# Substitutions in a minibinder for a mannitol-specific enzyme IIA

The target is the mannitol-specific phosphotransferase enzyme IIA component from Mesomycoplasma.

Target sequence: MKLTKNNIFLNQNLKNKNEIFEHIFNYFFKKGSVTKDFLISMIKRDVESSVAIGNYLFLPHANFDGKNSVLKNDIVFLHLKKTIIIDDQKIKFVVGLACYDAKHIEALQKIAIAFSNIEKIEKLVNKLFINYEDILKILN

Starting binder sequence: KEKKRERERERERSRRTMAPLLLLFPLTEMIAAPIAARIAAADEDNPEEKKELEDTLWRLFDAVIRVVRPILQATQAEVEEERRRRRRRRR

Folding the sequences together gives this model.
């Protein structure tokens, strides 16, 4: 479960959390990584406790009852064209997770460390012409 | 120089944000690693035990998110408040 050019999508024109959930679901569903139940599972997870993590990060994933909707471990990274507001948090980066084992926790730890430096993240938010290598650098 | 002092404050903030994560993640791994090893060693057909162990990892994941979220949100709020104070002092 690694980020490459093939699972990083730059300058996405998504305007609210419902559009983000649908985009992530469609991506994972086309790859055969999730069942149809994954979409409502992400929505229920966010209602239980917001997945707007902070420092421009939105982290959609399944809730407990929907973990069987995950067929394969998968990850997707979205960079939004414009910063939006979700649950009183500024969002520019979205990491979708389709996972249910120890790799899920490992991915979360790496993501949390990458997003722990607000000054570094804000430089990327303000960068005019971001590329996928800028994203790969965050996670190292 | 003012720029040099600002970079030093940014490094100090980054260390303060990282400190609780550097404590949390080794503790999280101490819990997760034995569970993952039991799942991998479950070569017998005991799907209920494997499922219960996987459920436990899922709940650990949720617990880690609930710890990480306030750390990151507090750091972001601190920076935004500092910027508001600096704008008010300028004229």
């Amino acid at each position: 479960m690694k980020l490459t050019k093939n699972n990083i999508f730059l300058n996405q024109n998504l305007k609210n959390k419902n559009e983000i959930f649908e985009h992530i679901f469609n991506y994972f569903f086309k790859k055969g990584s999730v069942t149809k139940d994954f979409l409502i599972s992400m929505i229920k997870r966010d209602v239980e406790s917001s997945v707007a993590i902070g420092n421009y990060l939105f982290l959609p994933h399944a809730n407990f009852d929907g973990k069987n909707s995950v067929l394969k471990n998968d990850i997707v990274f979205l960079h939004l064209k414009k910063t939006i507001i979700i649950d009183d948090q500024k969002i520019k980066f979205v990491v979708g997770l389709a996972c249910y084992d120890a790799k899920h926790i490992e991915a979360l730890q790496k993501i949390a460390i990458a997003f722990s430096n607000i000054e570094k993240i804000e430089k990327l938010v303000n960068k005019l012409f971001i590329n996928y290598e800028d994203i790969l650098k965050i996670l190292n | 120089k003012e720029k040099k002092r600002e970079r030093e404050r940014e490094r100090e903030r980054s260390r303060r944000t990282m400190a609780p994560l550097l404590l949390l993640f080794p503790l999280t791994e101490m819990i997760a690693a034995p569970i993952a090893a039991r799942i991998a060693a479950a070569d017998e057909d005991n799907p209920e035990e494997k499922k219960e162990l996987e459920d436990t990892l899922w709940r650990l994941f949720d617990a880690v998110i609930r710890v990480v979220r306030p750390i990151l949100q507090a750091t972001q709020a601190e920076v935004e408040e500092e910027r508001r104070r600096r704008r008010r002092r300028r004229r």

All structures and outcomes here are predicted by computation, not measured in experiments.

## Design 1: Ala32Ile/Asp62Gln/Arg69Trp

With Ala32Ile/Asp62Gln/Arg69Trp in the binder, computed binding goes down sharply, and the starting sequence remains the baseline. Ala32, in helix 1, only grazes target Ile105. In helix 2, Asp62 forms a salt bridge with target Arg45, while Arg69 hydrogen-bonds to target Ser49 and the Ser50 backbone. Glutamine lacks the charge, and tryptophan lacks arginine's flexible reach. The variant cannot be placed reliably on the target, so its contacts are unknown.

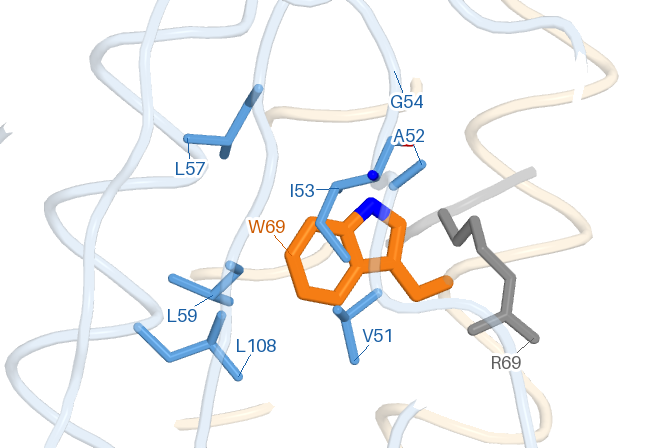
Arg69Trp, overlaid on the earlier pose near target Ala52, Ile53 and Gly54, with the old side chain gray, the new one orange and target residues blue. These views use one predicted model apiece and draw its polar contacts as dashes; the discussion ignores those that don't recur across predictions.

## Design 2: Leu60His/Ile65Gln

Leu60His/Ile65Gln gives a much poorer predicted binder. In helix 2, His60 keeps leucine's contact with target Ile105. Gln65 leaves target Leu108, hydrogen-bonding to Arg45 and touching Ile53 and His61 instead. Both substitutions put polar groups where hydrocarbon met hydrocarbon, a likely cost that the new bond does not repay.

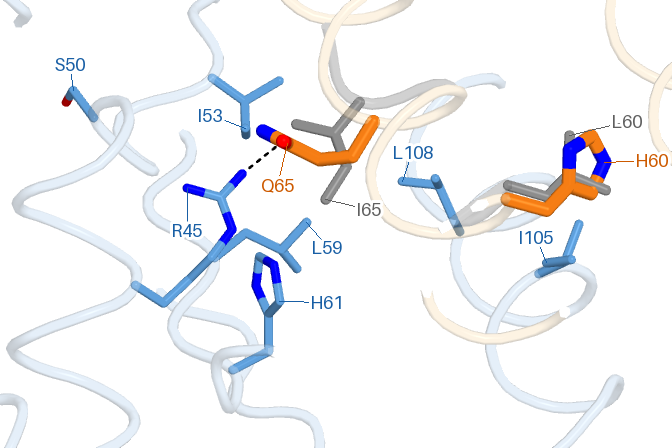
Leu60His and Ile65Gln with target Arg45, Ile53, His61, Ile105 and Leu108.

## Design 3: Leu60Phe/Gln76Asn

Leu60Phe/Gln76Asn is predicted to weaken binding. Phe60 still meets target Ile105, and the shorter Asn76 still hydrogen-bonds to target Asn55. Elsewhere, binder Met18 and Phe25 lose target Ile113, and binder Phe61 loses target His61. The packing may have shifted, but either substitution could be responsible.

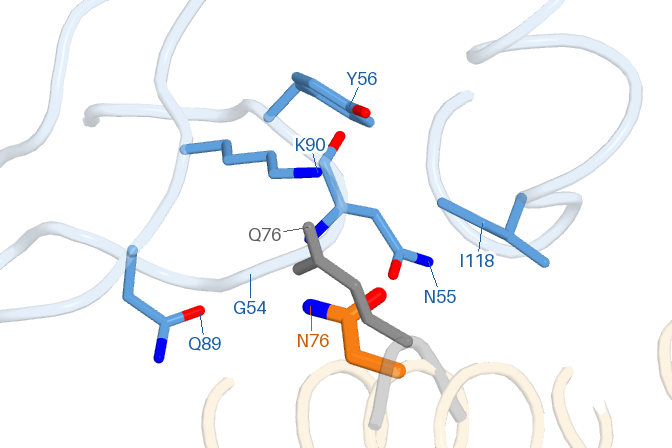
Gln76Asn with target Gly54, Asn55 and Tyr56.

## Design 4: Glu54His/Ile65Met/Arg83Gln

Glu54His/Ile65Met/Arg83Gln leaves computed binding about the same, so the baseline stays. His54 trades contact with target Tyr100 for a hydrogen bond to Asp101. Met65, still hydrophobic, keeps target Leu108 and adds Ile53. Gln83 gives up the salt bridge to target Glu122, and binder Glu80 loses its bridge to target Lys90, suggesting that these peripheral pairs are dispensable.

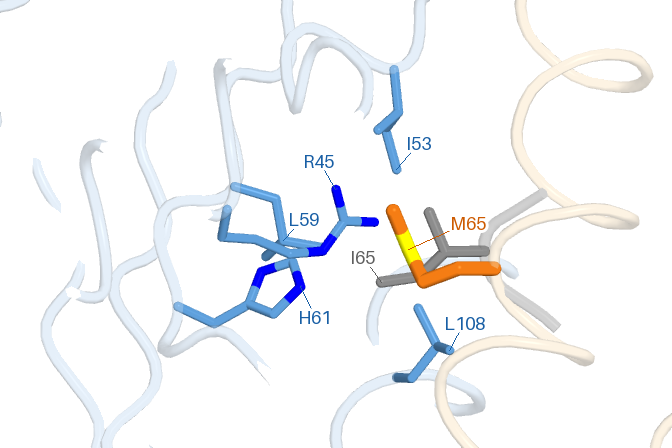
Ile65Met with target Ile53, Leu59 and Leu108.

## Design 5: Met18Phe/Arg69Met

The predicted effect of Met18Phe/Arg69Met is strongly negative. Met18 rests against target Ile113, whereas Phe18 only brushes Ser116, and nearby binder Arg13 loses its salt bridge to target Glu119. Met69 retains contact with target Ile53 but cannot replace arginine's hydrogen bonds to the Ser49–Ser50 loop. Both helices lose contacts, so either may account for the drop.

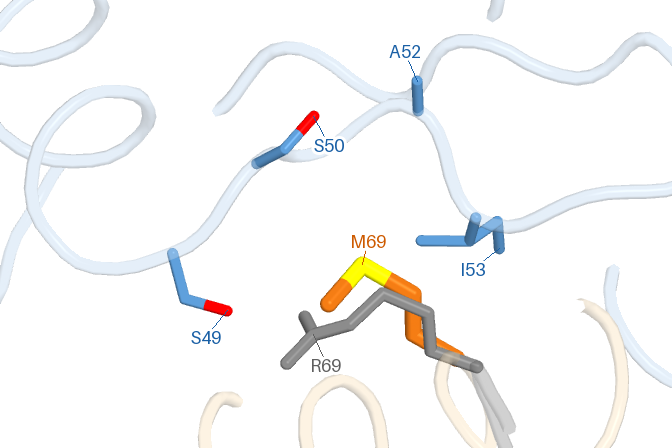
Arg69Met with target Ser49, Ser50, Ala52 and Ile53.

## Design 6: Trp58Tyr/Ile65Val/Gln73Leu

Trp58Tyr/Ile65Val/Gln73Leu makes little difference to predicted binding and is not kept. Tyr58 preserves most of tryptophan's contacts, losing target His104 but hydrogen-bonding to the backbone of target Ala62 and Phe64. Val65 still reaches target Leu108. Leu73 gives up a hydrogen bond to the target's Ala52 backbone, which binder Arg69 takes over while releasing target Ser49. These positions appear to allow some variation.

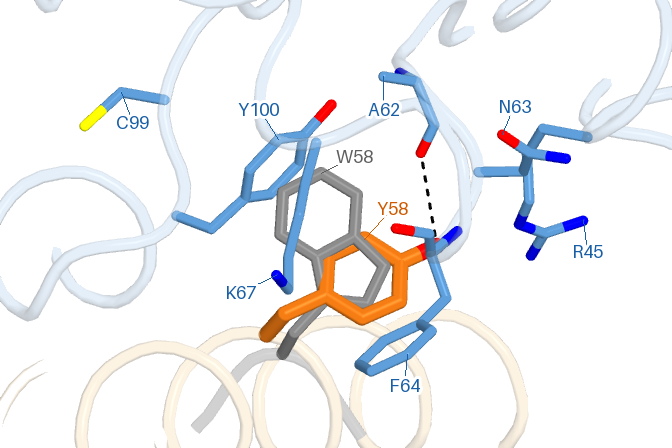
Trp58Tyr with target Ala62, Asn63, Phe64, Lys67 and Tyr100.

## Design 7: Leu57Lys/Asp62His

Leu57Lys/Asp62His is predicted to impair binding. Lys57 stays against target Asp101 and Ala102 but loses leucine's hydrophobic contact with Ile105. His62 exchanges the salt bridge with target Arg45 for a hydrogen bond to the target's Ala62 backbone. As in design 1, removing the acid at position 62 accompanies a decline, though neither design isolates it.

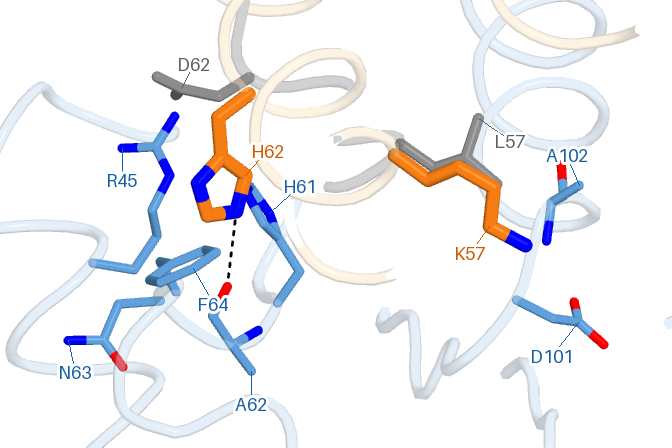
Leu57Lys and Asp62His with target Arg45, Ala62, Asp101 and Ala102.

## Design 8: Glu54His/Val68Ser

Computed binding goes down with Glu54His/Val68Ser. His54 now only skims target Tyr100 and Asp101. Val68 sits against target Ala112, but the smaller, polar serine makes no lasting contact. Because His54 was tolerated in design 4, the lost valine packing is the likelier cause.

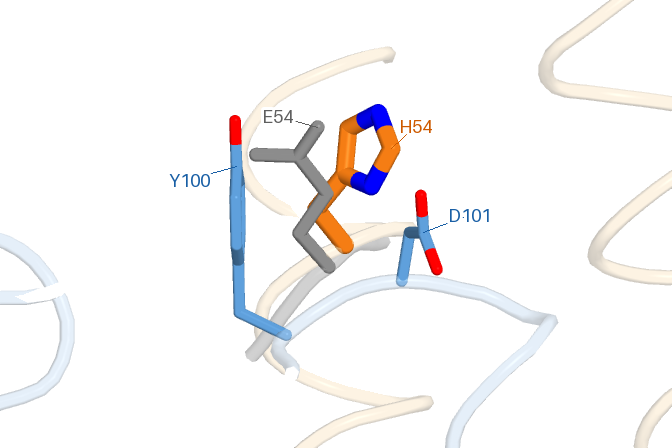
Glu54His with target Tyr100 and Asp101.

## Design 9: Glu10Lys/Phe61Met

Glu10Lys/Phe61Met yields a poorer predicted binder. Lys10 removes a like-charge pairing with target Glu119, which should be favorable, although no salt bridge forms. The Phe61 ring lies among target His61, Leu97, His104, Ile105 and Leu108, and methionine loses Leu97 and Ile105. Incomplete filling of this pocket probably explains the result.

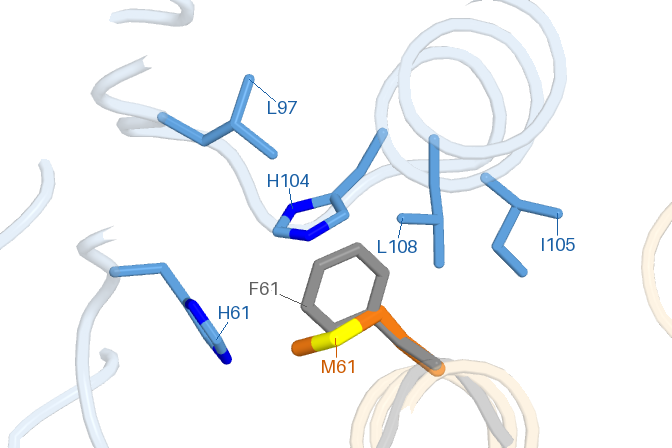
Phe61Met with target His61, Leu97, His104, Ile105 and Leu108.

## Design 10: Ser14Asn/Thr28Ile/Val64Gln

Ser14Asn/Thr28Ile/Val64Gln is predicted to strengthen binding, and this design becomes the baseline. Asn14 settles against target Asn117, which serine hardly reached. Ile28, like threonine, only grazes target Ile105 and Gln109. Gln64 keeps valine's contact with target Leu108 and adds hydrogen bonds to Gln109 and the Ile105 backbone. Gaining polar partners without sacrificing packing is a plausible explanation, but the substitutions are not tested separately.

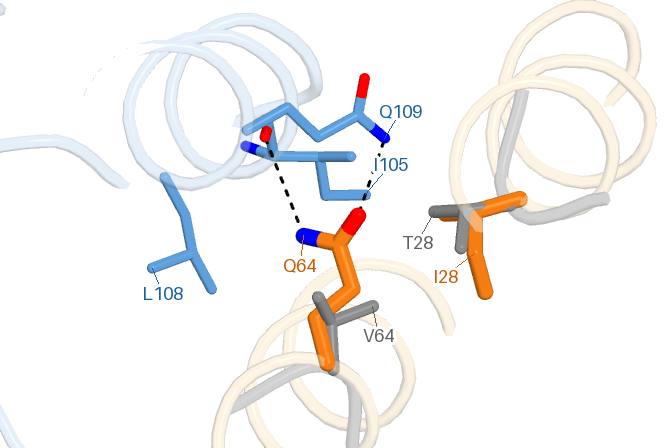
Val64Gln and Thr28Ile with target Ile105, Leu108 and Gln109.

## Design 11: Phe25His/Ala36Ile

Against the new baseline, the predicted effect of Phe25His/Ala36Ile is negative. In helix 1, Phe25 covers target Gln109, Ala112 and Ile113, while the smaller, more polar histidine keeps only Gln109. Binder Glu29 also loses its hydrogen bond to that glutamine. Ile36 makes fuller contact with target Ala102, apparently too little to compensate.

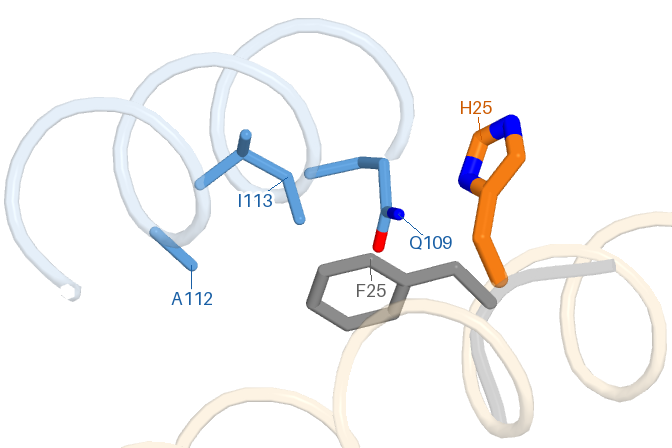
Phe25His with target Gln109, Ala112 and Ile113.

## Design 12: Leu21Thr/Ile28Val/Glu80Arg

Leu21Thr/Ile28Val/Glu80Arg is predicted to impair binding severely. Thr21 largely loses leucine's contact with target Ala112, and Val28 remains marginal. Arg80 breaks the salt bridge with target Lys90 and finds no stable partner. That bridge vanished harmlessly in design 4, so suspicion falls on the lost leucine packing or the added positive charge.

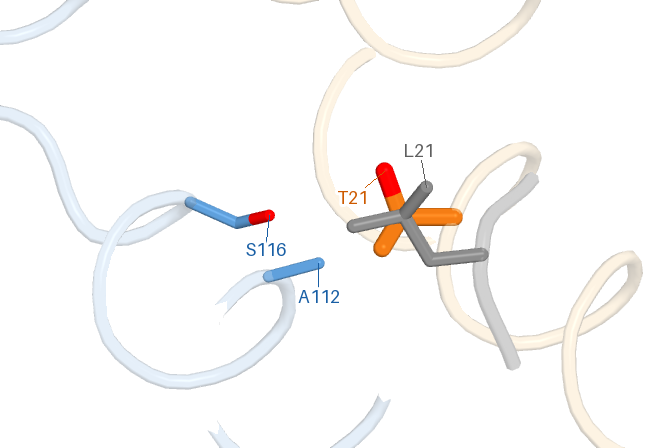
Leu21Thr with target Ala112 and Ser116.

## Design 13: Leu60Gln/Phe61Leu

Computed binding goes down steeply with Leu60Gln/Phe61Leu. The model finds no dependable binding arrangement, so only the old contacts can guide us. Leu60 covers target Ile105, and Phe61 fills the adjoining pocket. Making one polar and the other smaller probably undermines the hydrophobic center of the interface.

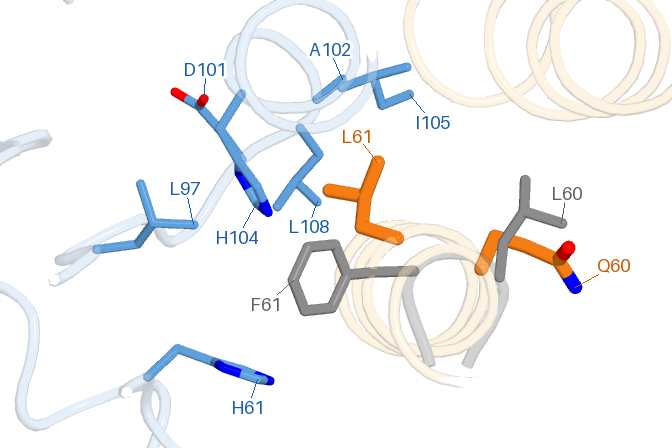
Leu60Gln and Phe61Leu with target His61, Leu97, His104, Ile105 and Leu108.

## Design 14: Glu10Ala/Trp58Tyr/Gln73Leu

The predicted effect of Glu10Ala/Trp58Tyr/Gln73Leu is neutral, and the baseline is unchanged. Ala10 touches target Glu119 without the charge repulsion. Tyr58 stays against target Phe64 and again hydrogen-bonds to the Ala62 backbone. Leu73 loses its bond to target Ala52 but touches Ile53 and Gln89. This echoes design 6 and suggests that position 10 matters little.

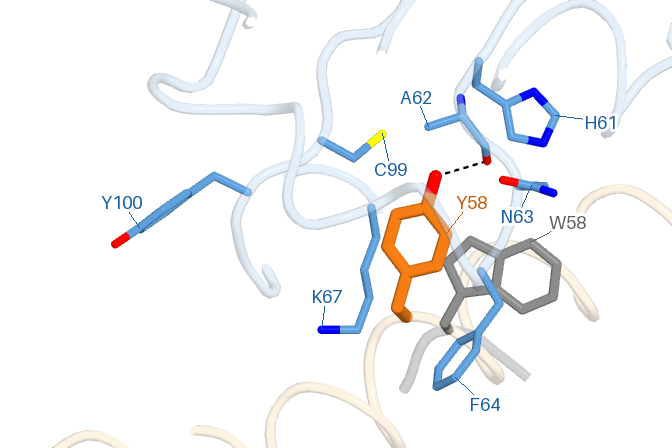
Trp58Tyr with target Ala62, Phe64, Lys67 and Cys99.

## Design 15: Asp55Arg/Asp62Glu

With Asp55Arg/Asp62Glu, computed binding goes up, and both substitutions join the baseline. Arg55 keeps contact with target Phe64 but gives up aspartate's salt bridge to Lys67, which pairs with binder Glu54 instead. Glu62 retains the bridge to target Arg45, packs against that side chain and adds a hydrogen bond to target His61. The longer acid seems well suited here, although the rearrangement around position 55 may also contribute.

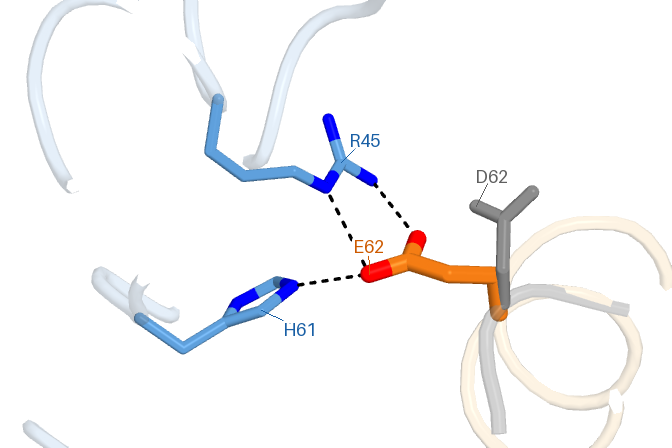
Asp62Glu with target Arg45 and His61.

## Design 16: Phe25Met/Arg69Met

Phe25Met/Arg69Met is predicted to weaken binding greatly. Like histidine before it, Met25 keeps target Gln109 but loses Ala112 and Ile113. Met69 touches target Ile53 without arginine's hydrogen bond to the Ser50 backbone. Removing arginine also relieves a like-charge pairing with target Arg45, with no evident benefit.

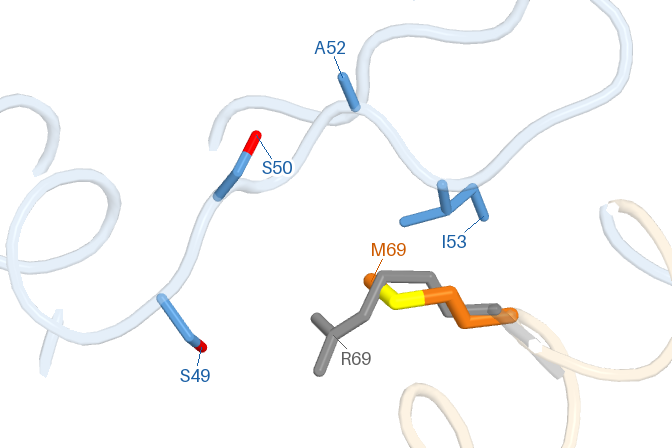
Arg69Met with target Ser50, Ala52 and Ile53.

## Design 17: Leu21Tyr/Arg55Trp

Leu21Tyr/Arg55Trp makes a poorer predicted binder. Tyr21 keeps target Ala112 and adds a hydrogen bond to Ser116, while Trp55 lies against target Phe64 as arginine did. The contacts do not explain the decline.

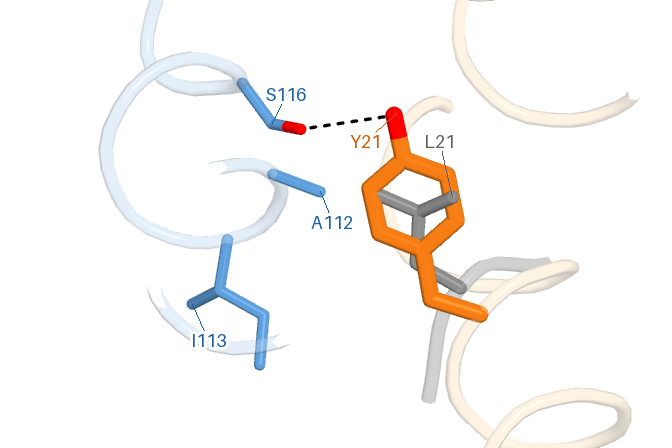
Leu21Tyr with target Ala112, Ile113 and Ser116.

## Design 18: Glu10His/Gln73Ile

Computed binding holds roughly steady with Glu10His/Gln73Ile, which is not carried forward. His10 still touches target Glu119. Ile73 keeps target Gln89 but cannot hydrogen-bond to the Ala52 backbone. Binder Arg69 shifts its own bond there from target Ser50, which may compensate.

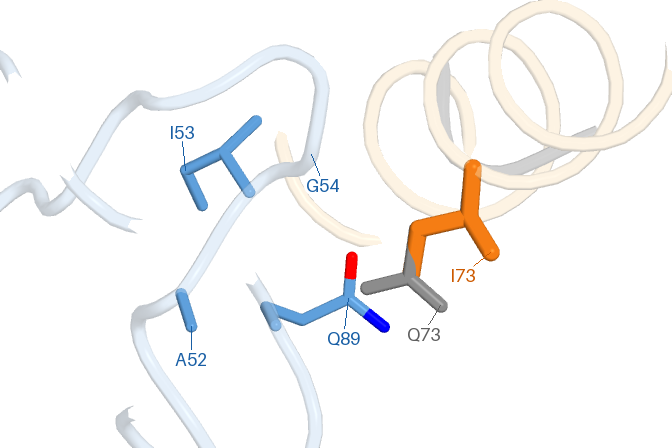
Gln73Ile with target Ala52, Ile53 and Gln89.

## Design 19: Ile39Leu/Trp58Phe/Ile65Leu

Ile39Leu/Trp58Phe/Ile65Leu has no clear effect on predicted binding, and the baseline stands. Position 39 goes from no stable contact to a faint one with target Asp101. Phe58 matches tryptophan's contacts with target Asn63, Phe64 and Tyr100, so a plain aromatic ring seems sufficient. Leu65 keeps target Leu108 and swaps Leu59 for Ile53.

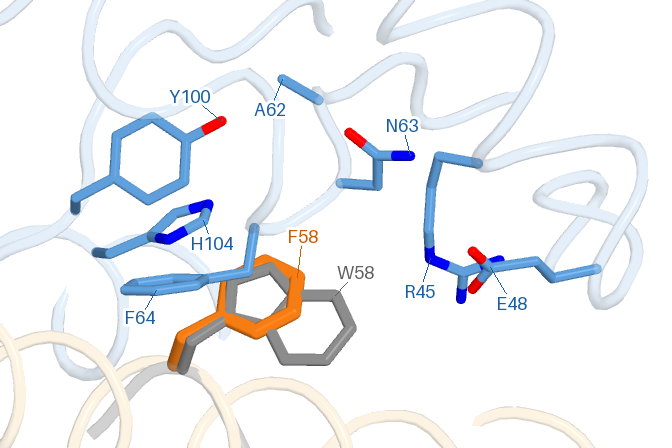
Trp58Phe with target Asn63, Phe64 and Tyr100.

## The resulting binder

The best predicted binder is design 15, which carries Ser14Asn/Thr28Ile/Asp55Arg/Asp62Glu/Val64Gln relative to the start. Its interface is modelled with confidence.

Final binder sequence: KEKKRERERERERNRRTMAPLLLLFPLIEMIAAPIAARIAAADEDNPEEKKELERTLWRLFEAQIRVVRPILQATQAEVEEERRRRRRRRR

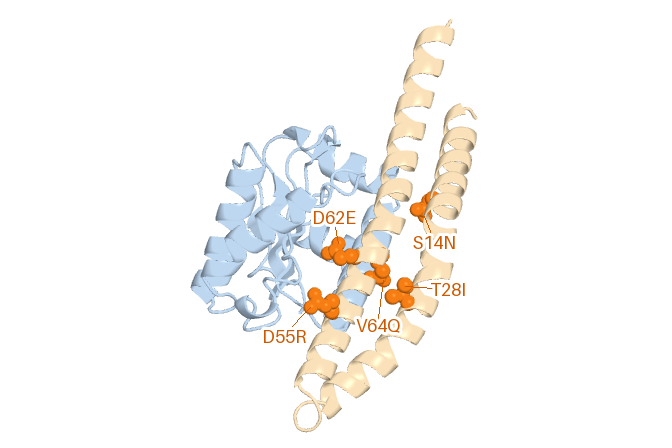
The whole final complex, with the target pale blue, the binder pale orange and side chains that differ from the start as orange spheres.

## What the target wants from a binder

Substitutions always came in groups, so these preferences are inferences. The predictions favor hydrophobic coverage of the target helix bearing Ile105, Leu108, Ala112 and Ile113. Binder Phe61 fills the central pocket, supported by Leu57, Leu60 and Val68 in helix 2 and by Leu21 and Phe25 in helix 1. Position 65 accepts valine, leucine or methionine in place of isoleucine, and position 58 accepts tryptophan, tyrosine or phenylalanine.

Around this core, the predictions favor polar side chains that also pack. These are an acid at 62, preferably glutamate, for target Arg45 and His61, glutamine at 64 for target Gln109, and arginine at 69 for the backbone around target Ser50 and Ala52. Asn14, Ile28 and Arg55 accompany the gains, with uncertain contributions. Positions 10, 73 and 83 appear more forgiving.

The predictions argue against replacing Phe25, Phe61 or Arg69, removing the acid at 62, or putting polar residues at 21, 57, 60, 65 and 68. A new hydrogen bond appears most useful when the existing packing survives, and even then it does not guarantee a predicted gain.